Biochemist: The target is a STAS domain-containing protein from Cystobacterineae, with this sequence: MNQVLEVRRGAASALAGAGRVETLMLEGELSEQDLLTLCDELSQRMHRGLRQVVLDLSEVGHLNYKGVKPLMARAEAFRRTGGDLKLSGLSPYLAAIFRAAGAHDAFEIYPHMNDARAAFGLARAPFV

The starting binder is an antibody Fv: VH: QVQLQQSGPRLVRPSQTLSLTCAISGDSISNLNHAWSWIRQSPSRGLEWLGRTRYRSSWLNDYAVSVKSRITVNPDTSRNQFTLQLNSVTPEDTALYYCARARIGRFLPQRAYFDYWGQGTLVTVSS VL: QSALTQPASVSGSPGQSITISCTGTSSDGVLGDYVNWYQQHPDKAPKVLLYEVDIRYSGVSSRFSGSKSGNTASLTISGLQAEDQADYHCSSGAGKRQIVFGGGTKLTVL

Structure prediction before any mutation:
């Protein structure tokens, strides 16, 4: 992603993205480099105001375990902003990969993407 | 420079198969950053995405729910083109048909926009 | 029955700013960050103006800008010109591996 695109995206996303949930529906077999690229994009969006992210893995057949630590670091970065990076749709196979990478407690994980999205709604207090 | 050139018949009888071809120049049909799509337009329905074919280690197809039982989109790598086949057509399939290239996320298939379009083919379905 | 609702028409005078809305109406009820805008002049194929809500496609005038709030995206055209008279379409991802278009908006420049 080039700097011109990021500047334009960041300014508009910060204004439009307050309180919204971004859902990214991933697919295929994700290499370590794919996951590093995703993390870089998420960092750029976070810098421009994105706070609440769901990664849906229901169509992901495999991911390289070496990309799990970068994802953990990204989730922590979102939490430091008051947001979160939540996961949905992990197969038992993917859950085993996350466990093997030491990440079984690193994320809120939901069966379906709509459950993860709804969990962000519960974070808003009705009286604030 | 990327160009999409459409060809195919403009009149199809009900119950037959509508077949259109889109030839690509200036890009590869196997480009991992792109998907190859069919979109139609009619006064009653506006623009309607029908489906796409895309390459990621294998050929993957996604089809609109409304036509999923009748549609096939086939890539042809040797000729750098792709086809639409829409089976069992009715007069409601009468429309202006476009092929289009989508810029698509490598692992995010919902991240797509159509930057190059064919010239359009008006297909009439009537007896 | 489009999953995305747009006004059927809008009008404005040269030099004015106008805004065209695109609102999600599907069972998903969610308009993501992959909202795109297309301009279509009569007898021509659509041309992309904006993608991913607010990113201008190469060569598109800065008079075109986009935003999104909740389930509604907006295209704003400032400094309206006669050549802006066209149809405008939004699109978005919807559900699982679906792409949907809005019904379209005819812009008339008075």
């Amino acid at each position: 992603m080039n700097q011109v695109l990021e500047v334009r995206r960041g300014a508009a996303s910060a204004l439009a993205g307050a309180g919204r949930v971004e859902t990214l529906m991933l697919e295929g077999e994700l290499s370590e480099q794919d996951l590093l690229t995703l993390c870089d994009e998420l960092s750029q969006r976070m810098h421009r105001g994105l706070r609440q992210v769901v990664l849906d893995l229901s169509e992901v057949g495999h991911l390289n375990y070496k990309g799990v630590k970068p994802l953990m670091a990204r989730a922590e970065a979102f939490r430091r902003t008051g947001g979160d990076l939540k996961l949905s749709g992990l197969s038992p196979y993917l859950a085993a990969i996350f466990r093997a990478a030491g990440a079984h407690d690193a994320f809120e994980i939901y069966p379906h993407m709509n459950d993860a999205r709804a969990a962000f709604g519960l974070a808003r207090a009705p009286f604030v | 420079q990327v160009q999409l050139q459409q060809s195919g018949p403009r009149l199809v009888r009900p119950s037959q198969t509508l077949s259109l071809t889109c030839a690509i120049s200036g890009d590869s049909i196997s480009n991992l950053n792109h998907a190859w799509s069919w979109i139609r337009q009619s006064p009653s329905r506006g623009l309607e995405w029908l489906g796409r074919t895309r390459y990621r280690s294998s050929w993957l197809n996604d089809y609109a729910v409304s036509v999923k039982s009748r549609i096939t989109v086939n890539p042809d790598t040797s000729r750098n083109q792709f086809t639409l086949q829409l089976n069992s057509v009715t007069p409601e399939d009468t429309a202006l048909y476009y092929c289009a290239r989508a810029r698509i996320g490598r692992f995010l298939p919902q991240r797509a926009y159509f930057d190059y379009w064919g010239q359009g083919t008006l297909v009439t379905v009537s007896s | 029955q489009s999953a995305l609702t747009q006004p059927a028409s809008v009008s404005g005078s040269p030099g004015q700013s106008i805004t065209i809305s695109c609102t999600g109406t599907s069972s998903d009820g969610v308009l993501g960050d992959y909202v795109n805008w297309y301009q279509q002049h009569p007898d021509k194929a659509p041309k992309v103006l904006l993608y991913e809500v607010d990113i201008r496609y190469s060569g598109v005038s800065s008079r075109f800008s986009g935003s999104k709030s909740g389930n509604t995206a907006s295209l704003t055209i400032s400094g309206l010109q006669a050549e802006d008279q066209a149809d405008y379409h939004c699109s978005s991802g919807a559900g699982k591996r679906q792409i949907v278009f809005g019904g379209g908006t005819k812009l008339t420049v008075l």

What does the site look like?

Structural biologist: It centres on a strand running from Glu22 to Leu26, which offers backbone hydrogen bonding and the hydrophobic side chains of Leu24, Met25 and Leu26. Around it lie loop residues Arg20, Glu27, Leu30 and Glu59, and helix residues Asp34, Leu38, Glu41, Arg45 and Arg117. Target residues have no prefix, while H: and L: mark the antibody's heavy and light chains, each numbered sequentially. Every structure and binding outcome here comes from computation rather than experiment.

Biochemist: Each variant is built on the best design so far, the incumbent, and compared with it. What does L:Gly95Glu in CDR-L3 do to the start?

Structural biologist: Predicted binding is reduced. Neither the start nor this variant can be placed reliably on the target, so there are no contacts to explain why. The start remains the incumbent.

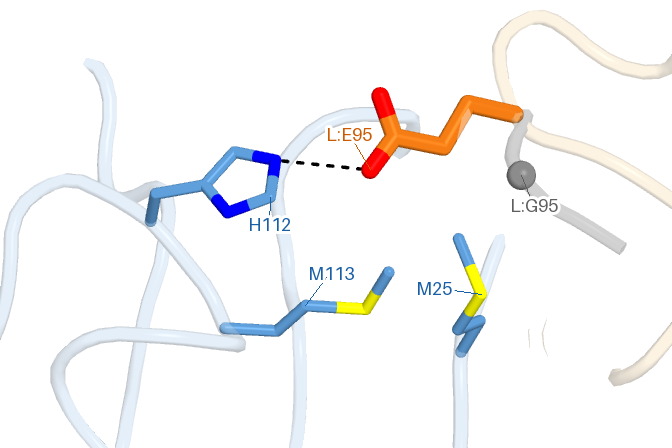
L:Gly95Glu is shown with Met25, His112 and Met113, with the old side chain gray, the new one orange and target residues blue. In every panel, a dashed line is a polar contact in that particular model; a bond that most other predictions lack is treated as absent in the text.

Biochemist: And its neighbour, L:Lys96Asn?

Structural biologist: It also scores below the start. The mutation removes a positive charge, but the docking is still too uncertain to tie that to a lost interaction. The lysine stays.

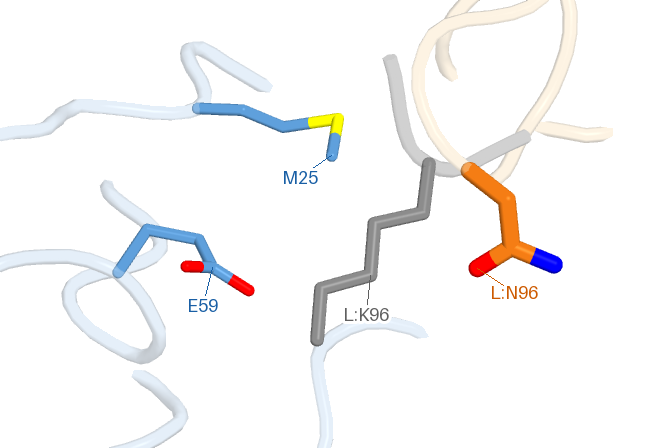
L:Lys96Asn is shown with target residues Met25 and Glu59.

Biochemist: What about L:Gly93Phe, in the same loop?

Structural biologist: Predicted binding is improved, and this becomes the incumbent. The antibody now takes a defined position, with the new ring resting against Met25. Glycine has no side chain to offer, whereas an aromatic ring pairs well with methionine's flexible, sulfur-containing one. That contact plausibly helps anchor the complex.

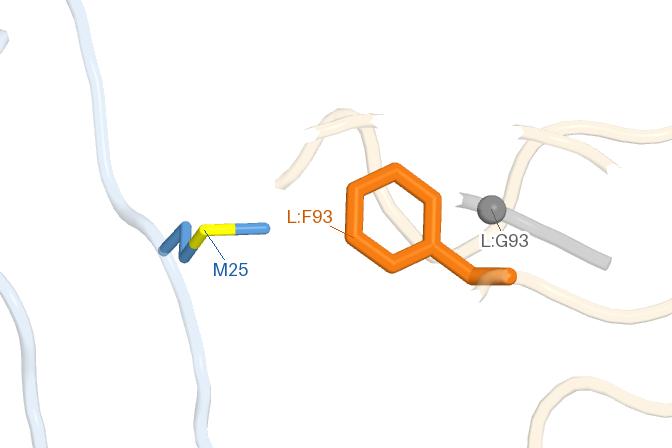
L:Gly93Phe is shown with the target's Met25.

Biochemist: Over in CDR-H3, how does H:Pro109Ile fare?

Structural biologist: It scores above the incumbent and is kept. Proline lies against Glu27. Isoleucine contacts Met25, Leu26, Glu27 and Glu59, and its backbone hydrogen-bonds to that of Met25. Proline lacks an amide hydrogen and restricts the backbone, so replacing it probably lets the loop pair with the target strand.

The antibody also shifts. L:Asp33 trades salt bridges with Arg20 and Arg45 for one with Arg117 and gains a hydrogen bond to the Thr23 backbone, while H:Gln110 loses its own. L:Lys96 settles against Met25.

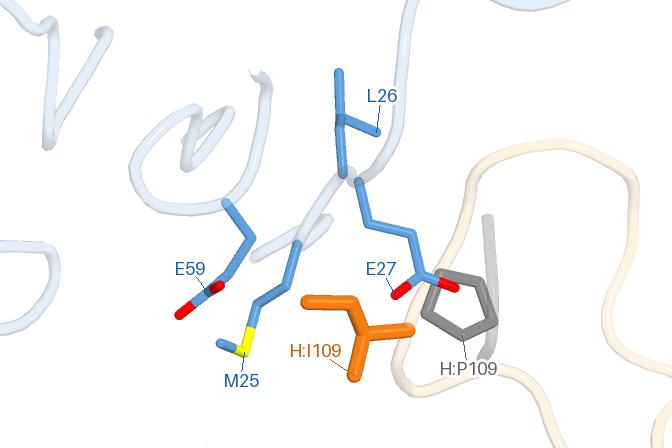
H:Pro109Ile is shown with Met25, Leu26, Glu27 and Glu59.

Biochemist: L:Tyr34Phe removes a hydroxyl from CDR-L1. What follows?

Structural biologist: Predicted binding is stronger, so the mutation carries forward. Tyrosine touches Thr23 and Leu24 and hydrogen-bonds to the Thr23 backbone, while phenylalanine keeps only the Leu24 contact. In the adjusted pose, however, H:Gln110 bonds to the backbones of Thr23 and Met25 and meets Leu24. My inference is that the hydroxyl competes with this glutamine for the strand. The gain comes even though L:Lys96 loses its Met25 contact and its salt bridge with Glu59.

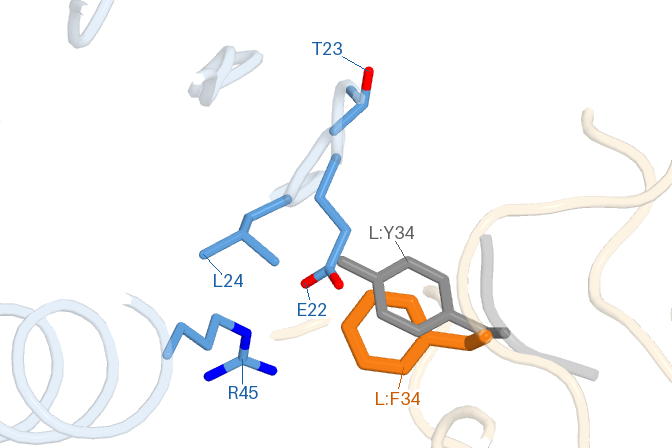
L:Tyr34Phe is shown with Glu22, Thr23, Leu24 and Arg45.

Biochemist: And L:Asp33Ser, next door?

Structural biologist: That is predicted to improve binding, and it joins the incumbent. Aspartate bonds to the Thr23 backbone and pairs with Arg117, but it also sits against Glu22, another acid. Serine hydrogen-bonds to Glu22 through both backbone and side chain, and to Arg45 as well. A small, neutral, polar residue seems to suit these mixed charges.

As the antibody moves, H:Arg106 comes to rest on Asp34, and L:Lys68 approaches the similarly charged Arg20. The salt bridges from H:Arg56 to Glu27 and from L:Glu52 to Arg45 disappear, as does the contact of L:Ile55 with Arg48.

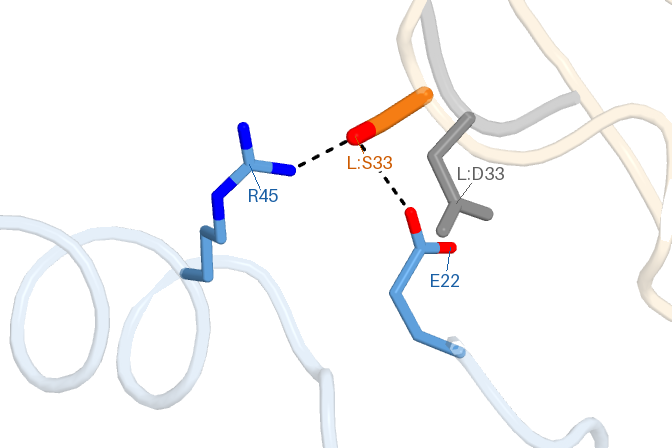
L:Asp33Ser is shown with Glu22 and Arg45, with the old binder laid onto the new pose.

Biochemist: What happens with H:Gly105Leu in CDR-H3?

Structural biologist: Predicted binding is much weaker, so glycine stays. It has no consistent target contact, whereas leucine reaches Glu41. But the pose changes: the H:Arg56, L:Glu52 and L:Ile55 contacts return, L:Ser33 loses its bond to Arg45, and H:Arg106 no longer nestles against Asp34. The loop may need glycine's small size or backbone freedom to seat itself.

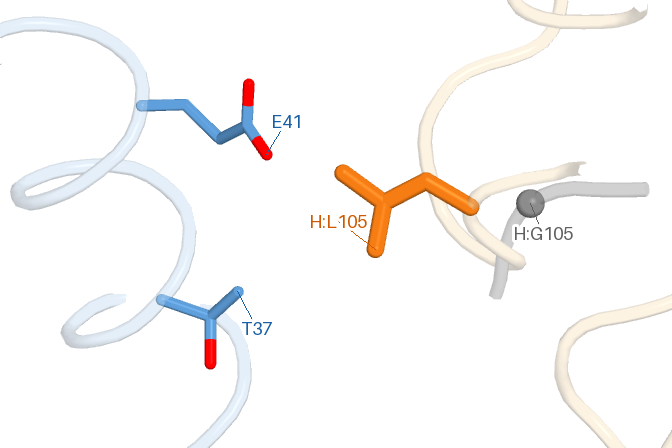
H:Gly105Leu is shown with Thr37 and Glu41.

Biochemist: How about L:Gly32Glu in CDR-L1?

Structural biologist: It is predicted to impair binding and is dropped. Glycine only grazes Arg20 and Glu22. Glutamate lies against Arg117 and forms a salt bridge with it, but the backbone bond from L:Ser33 to Glu22 is lost. The new charge pair apparently fails to make up for disturbing that neighbour.

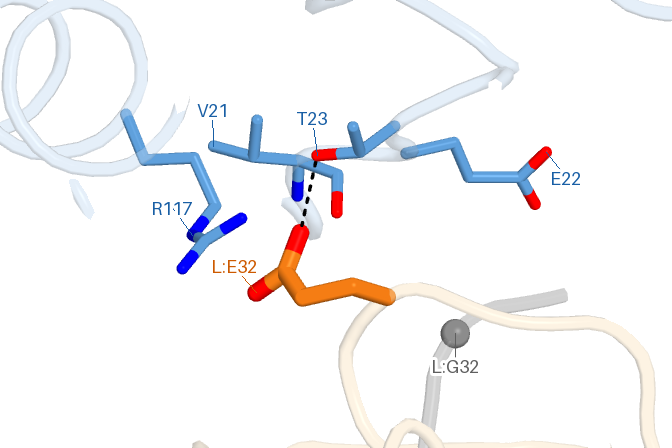
L:Gly32Glu is shown with Val21, Glu22, Thr23 and Arg117, with the old binder superimposed on the new pose.

Biochemist: And the shorter acid, L:Gly32Asp?

Structural biologist: Predicted binding is essentially unchanged, and the incumbent keeps its glycine. Aspartate likewise makes only glancing contacts, here with Val21, Glu22, Thr23 and Arg117. The pose shifts and L:Asp54 gains a salt bridge with Arg48, without evident benefit. Unlike glutamate, aspartate leaves the L:Ser33 backbone bond intact, which may be why it is tolerated.

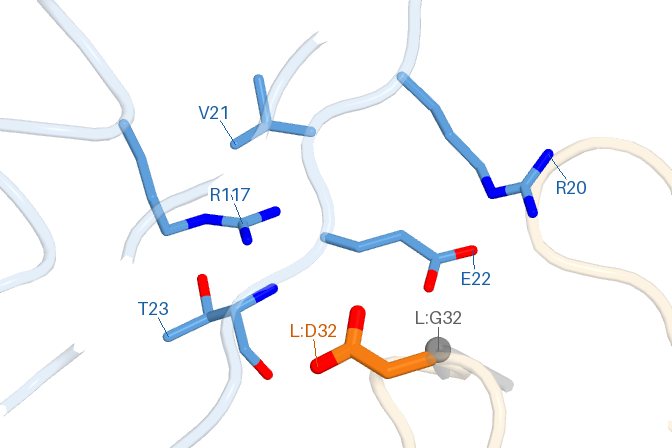
L:Gly32Asp is shown with Arg20, Val21, Glu22, Thr23 and Arg117.

Biochemist: What does a positive charge do in that loop, with L:Ser33Arg?

Structural biologist: The variant scores far below the incumbent. Serine's hydrogen bonds to Glu22 and Arg45 vanish, and the arginine ends up near Arg48, where repulsion is likely. H:Arg56 regains its salt bridge with Glu27 as the antibody moves, but that does not compensate. Serine stays, favored over both charged alternatives.

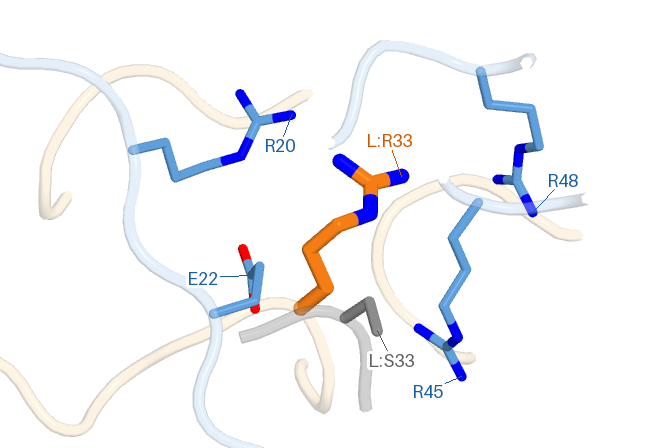
L:Ser33Arg is shown with Arg20, Glu22, Arg45 and Arg48.

Biochemist: Back in CDR-H3, what about H:Leu108Gly?

Structural biologist: Predicted binding is sharply reduced, and the mutation is set aside. Leucine sits against Leu24 and Leu26, whereas with glycine the antibody no longer has a dependable placement. Removing hydrophobic bulk and loosening the loop could both contribute.

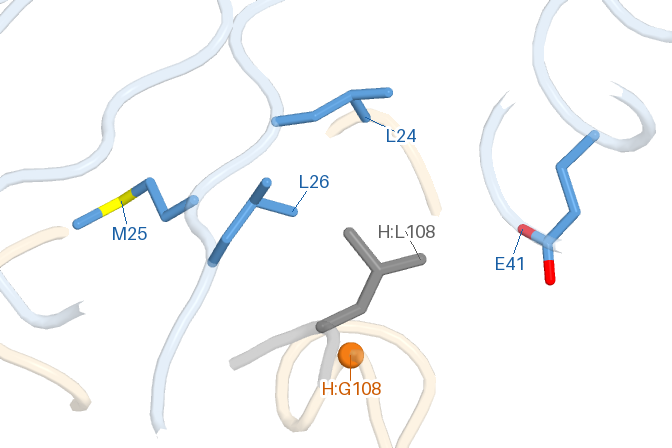
H:Leu108Gly is shown with Leu24, Met25, Leu26 and Glu41, with the variant laid onto the earlier design's pose.

Biochemist: And H:Leu108Ile at the same position?

Structural biologist: Here predicted binding is stronger, making this the incumbent. The pose shifts, and leucine's packing against Leu24 and Leu26 gives way to light contact with Met25, Leu26 and Glu41. Those contacts do not explain the gain. Isoleucine branches closer to the backbone and might favor an extended loop conformation, but that is conjecture.

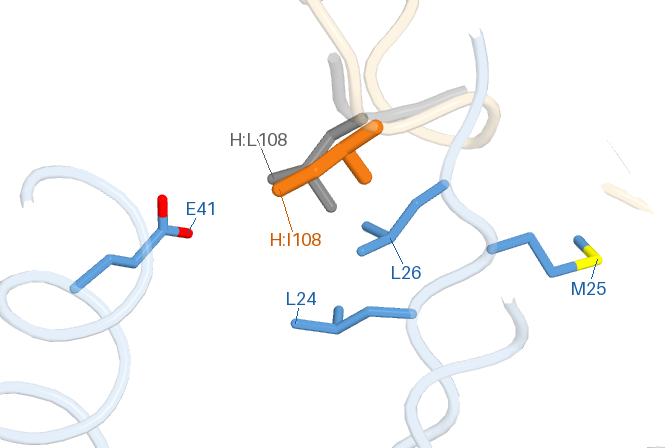
H:Leu108Ile is shown with Leu24, Met25, Leu26 and Glu41.

Biochemist: H:Ile109Pro restores the starting residue. How does it do in this background?

Structural biologist: It is predicted to impair binding severely, so isoleucine stays. Proline retains only the Glu27 contact, giving up the backbone bond to Met25 and the packing with Met25, Leu26 and Glu59. H:Ile108 gains a firmer contact with Leu26, which is not enough. This supports the idea that position 109 needs to pair with the strand.

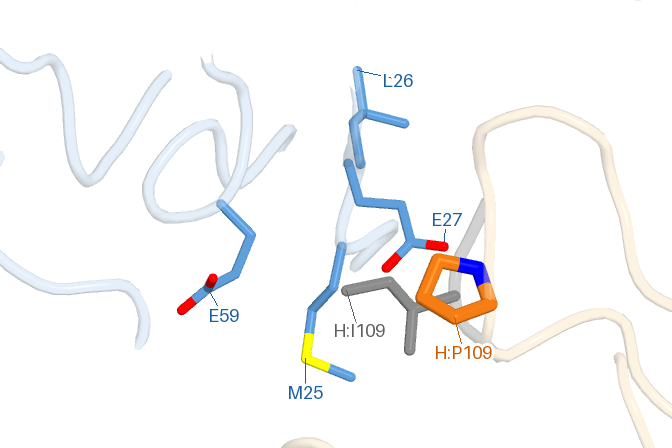
H:Ile109Pro is shown with Met25, Leu26, Glu27 and Glu59.

Biochemist: What does H:Phe107Leu do, in the same loop?

Structural biologist: Predicted binding is weaker, and phenylalanine is retained. Both residues make a backbone-to-backbone hydrogen bond with Glu27 and contact Leu30 and Asp34, but only phenylalanine reaches Leu38. With leucine the pose also shifts, and H:Arg106 loses its packing against Asp34. The larger ring probably fills the space beside the helix better.

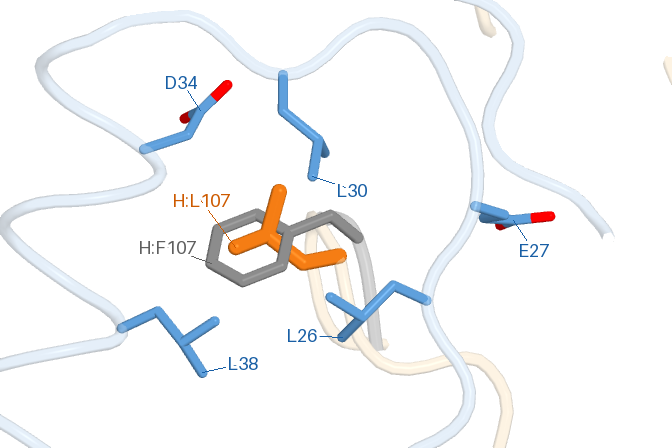
H:Phe107Leu is shown with Leu26, Glu27, Leu30, Asp34 and Leu38.

Biochemist: Which design comes out best overall?

Structural biologist: The one combining L:Gly93Phe, H:Pro109Ile, L:Tyr34Phe, L:Asp33Ser and H:Leu108Ile. Its predicted binding is far stronger than the start's, and its interface is modelled with confidence. Its sequence is: VH: QVQLQQSGPRLVRPSQTLSLTCAISGDSISNLNHAWSWIRQSPSRGLEWLGRTRYRSSWLNDYAVSVKSRITVNPDTSRNQFTLQLNSVTPEDTALYYCARARIGRFIIQRAYFDYWGQGTLVTVSS VL: QSALTQPASVSGSPGQSITISCTGTSSDGVLGSFVNWYQQHPDKAPKVLLYEVDIRYSGVSSRFSGSKSGNTASLTISGLQAEDQADYHCSSFAGKRQIVFGGGTKLTVL

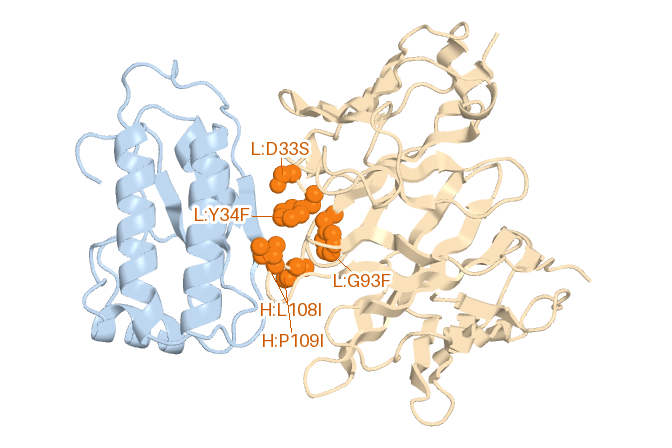
The whole final complex is shown with the target pale blue, the binder pale orange and side chains that differ from the start as orange spheres.

Biochemist: So what does this target want from a binder?

Structural biologist: The predictions favor a CDR-H3 that hydrogen-bonds along the target's backbone, with H:Phe107 at Glu27, H:Ile109 at Met25, and H:Gln110 at Thr23 and Met25. That loop does best with a large aromatic at H:107, branched hydrophobic residues at H:108 and H:109, and glycine at H:105. In the light chain, they favor phenylalanine at L:93 and L:34 and a small, neutral hydrogen-bonding residue at L:33.

Salt bridges surround this core: H:Arg54 with Glu27, H:Arg106 with Asp34, H:Arg111 with Glu41, L:Lys96 with Glu59, and L:Arg97 with Glu27 and Glu59.

The predictions argue against proline at H:109, glycine at H:108, leucine at H:105 or H:107, aspartate or arginine at L:33, and glutamate at L:32. Overall, they reward hydrogen bonding and hydrophobic packing along the strand more consistently than extra salt bridges around it.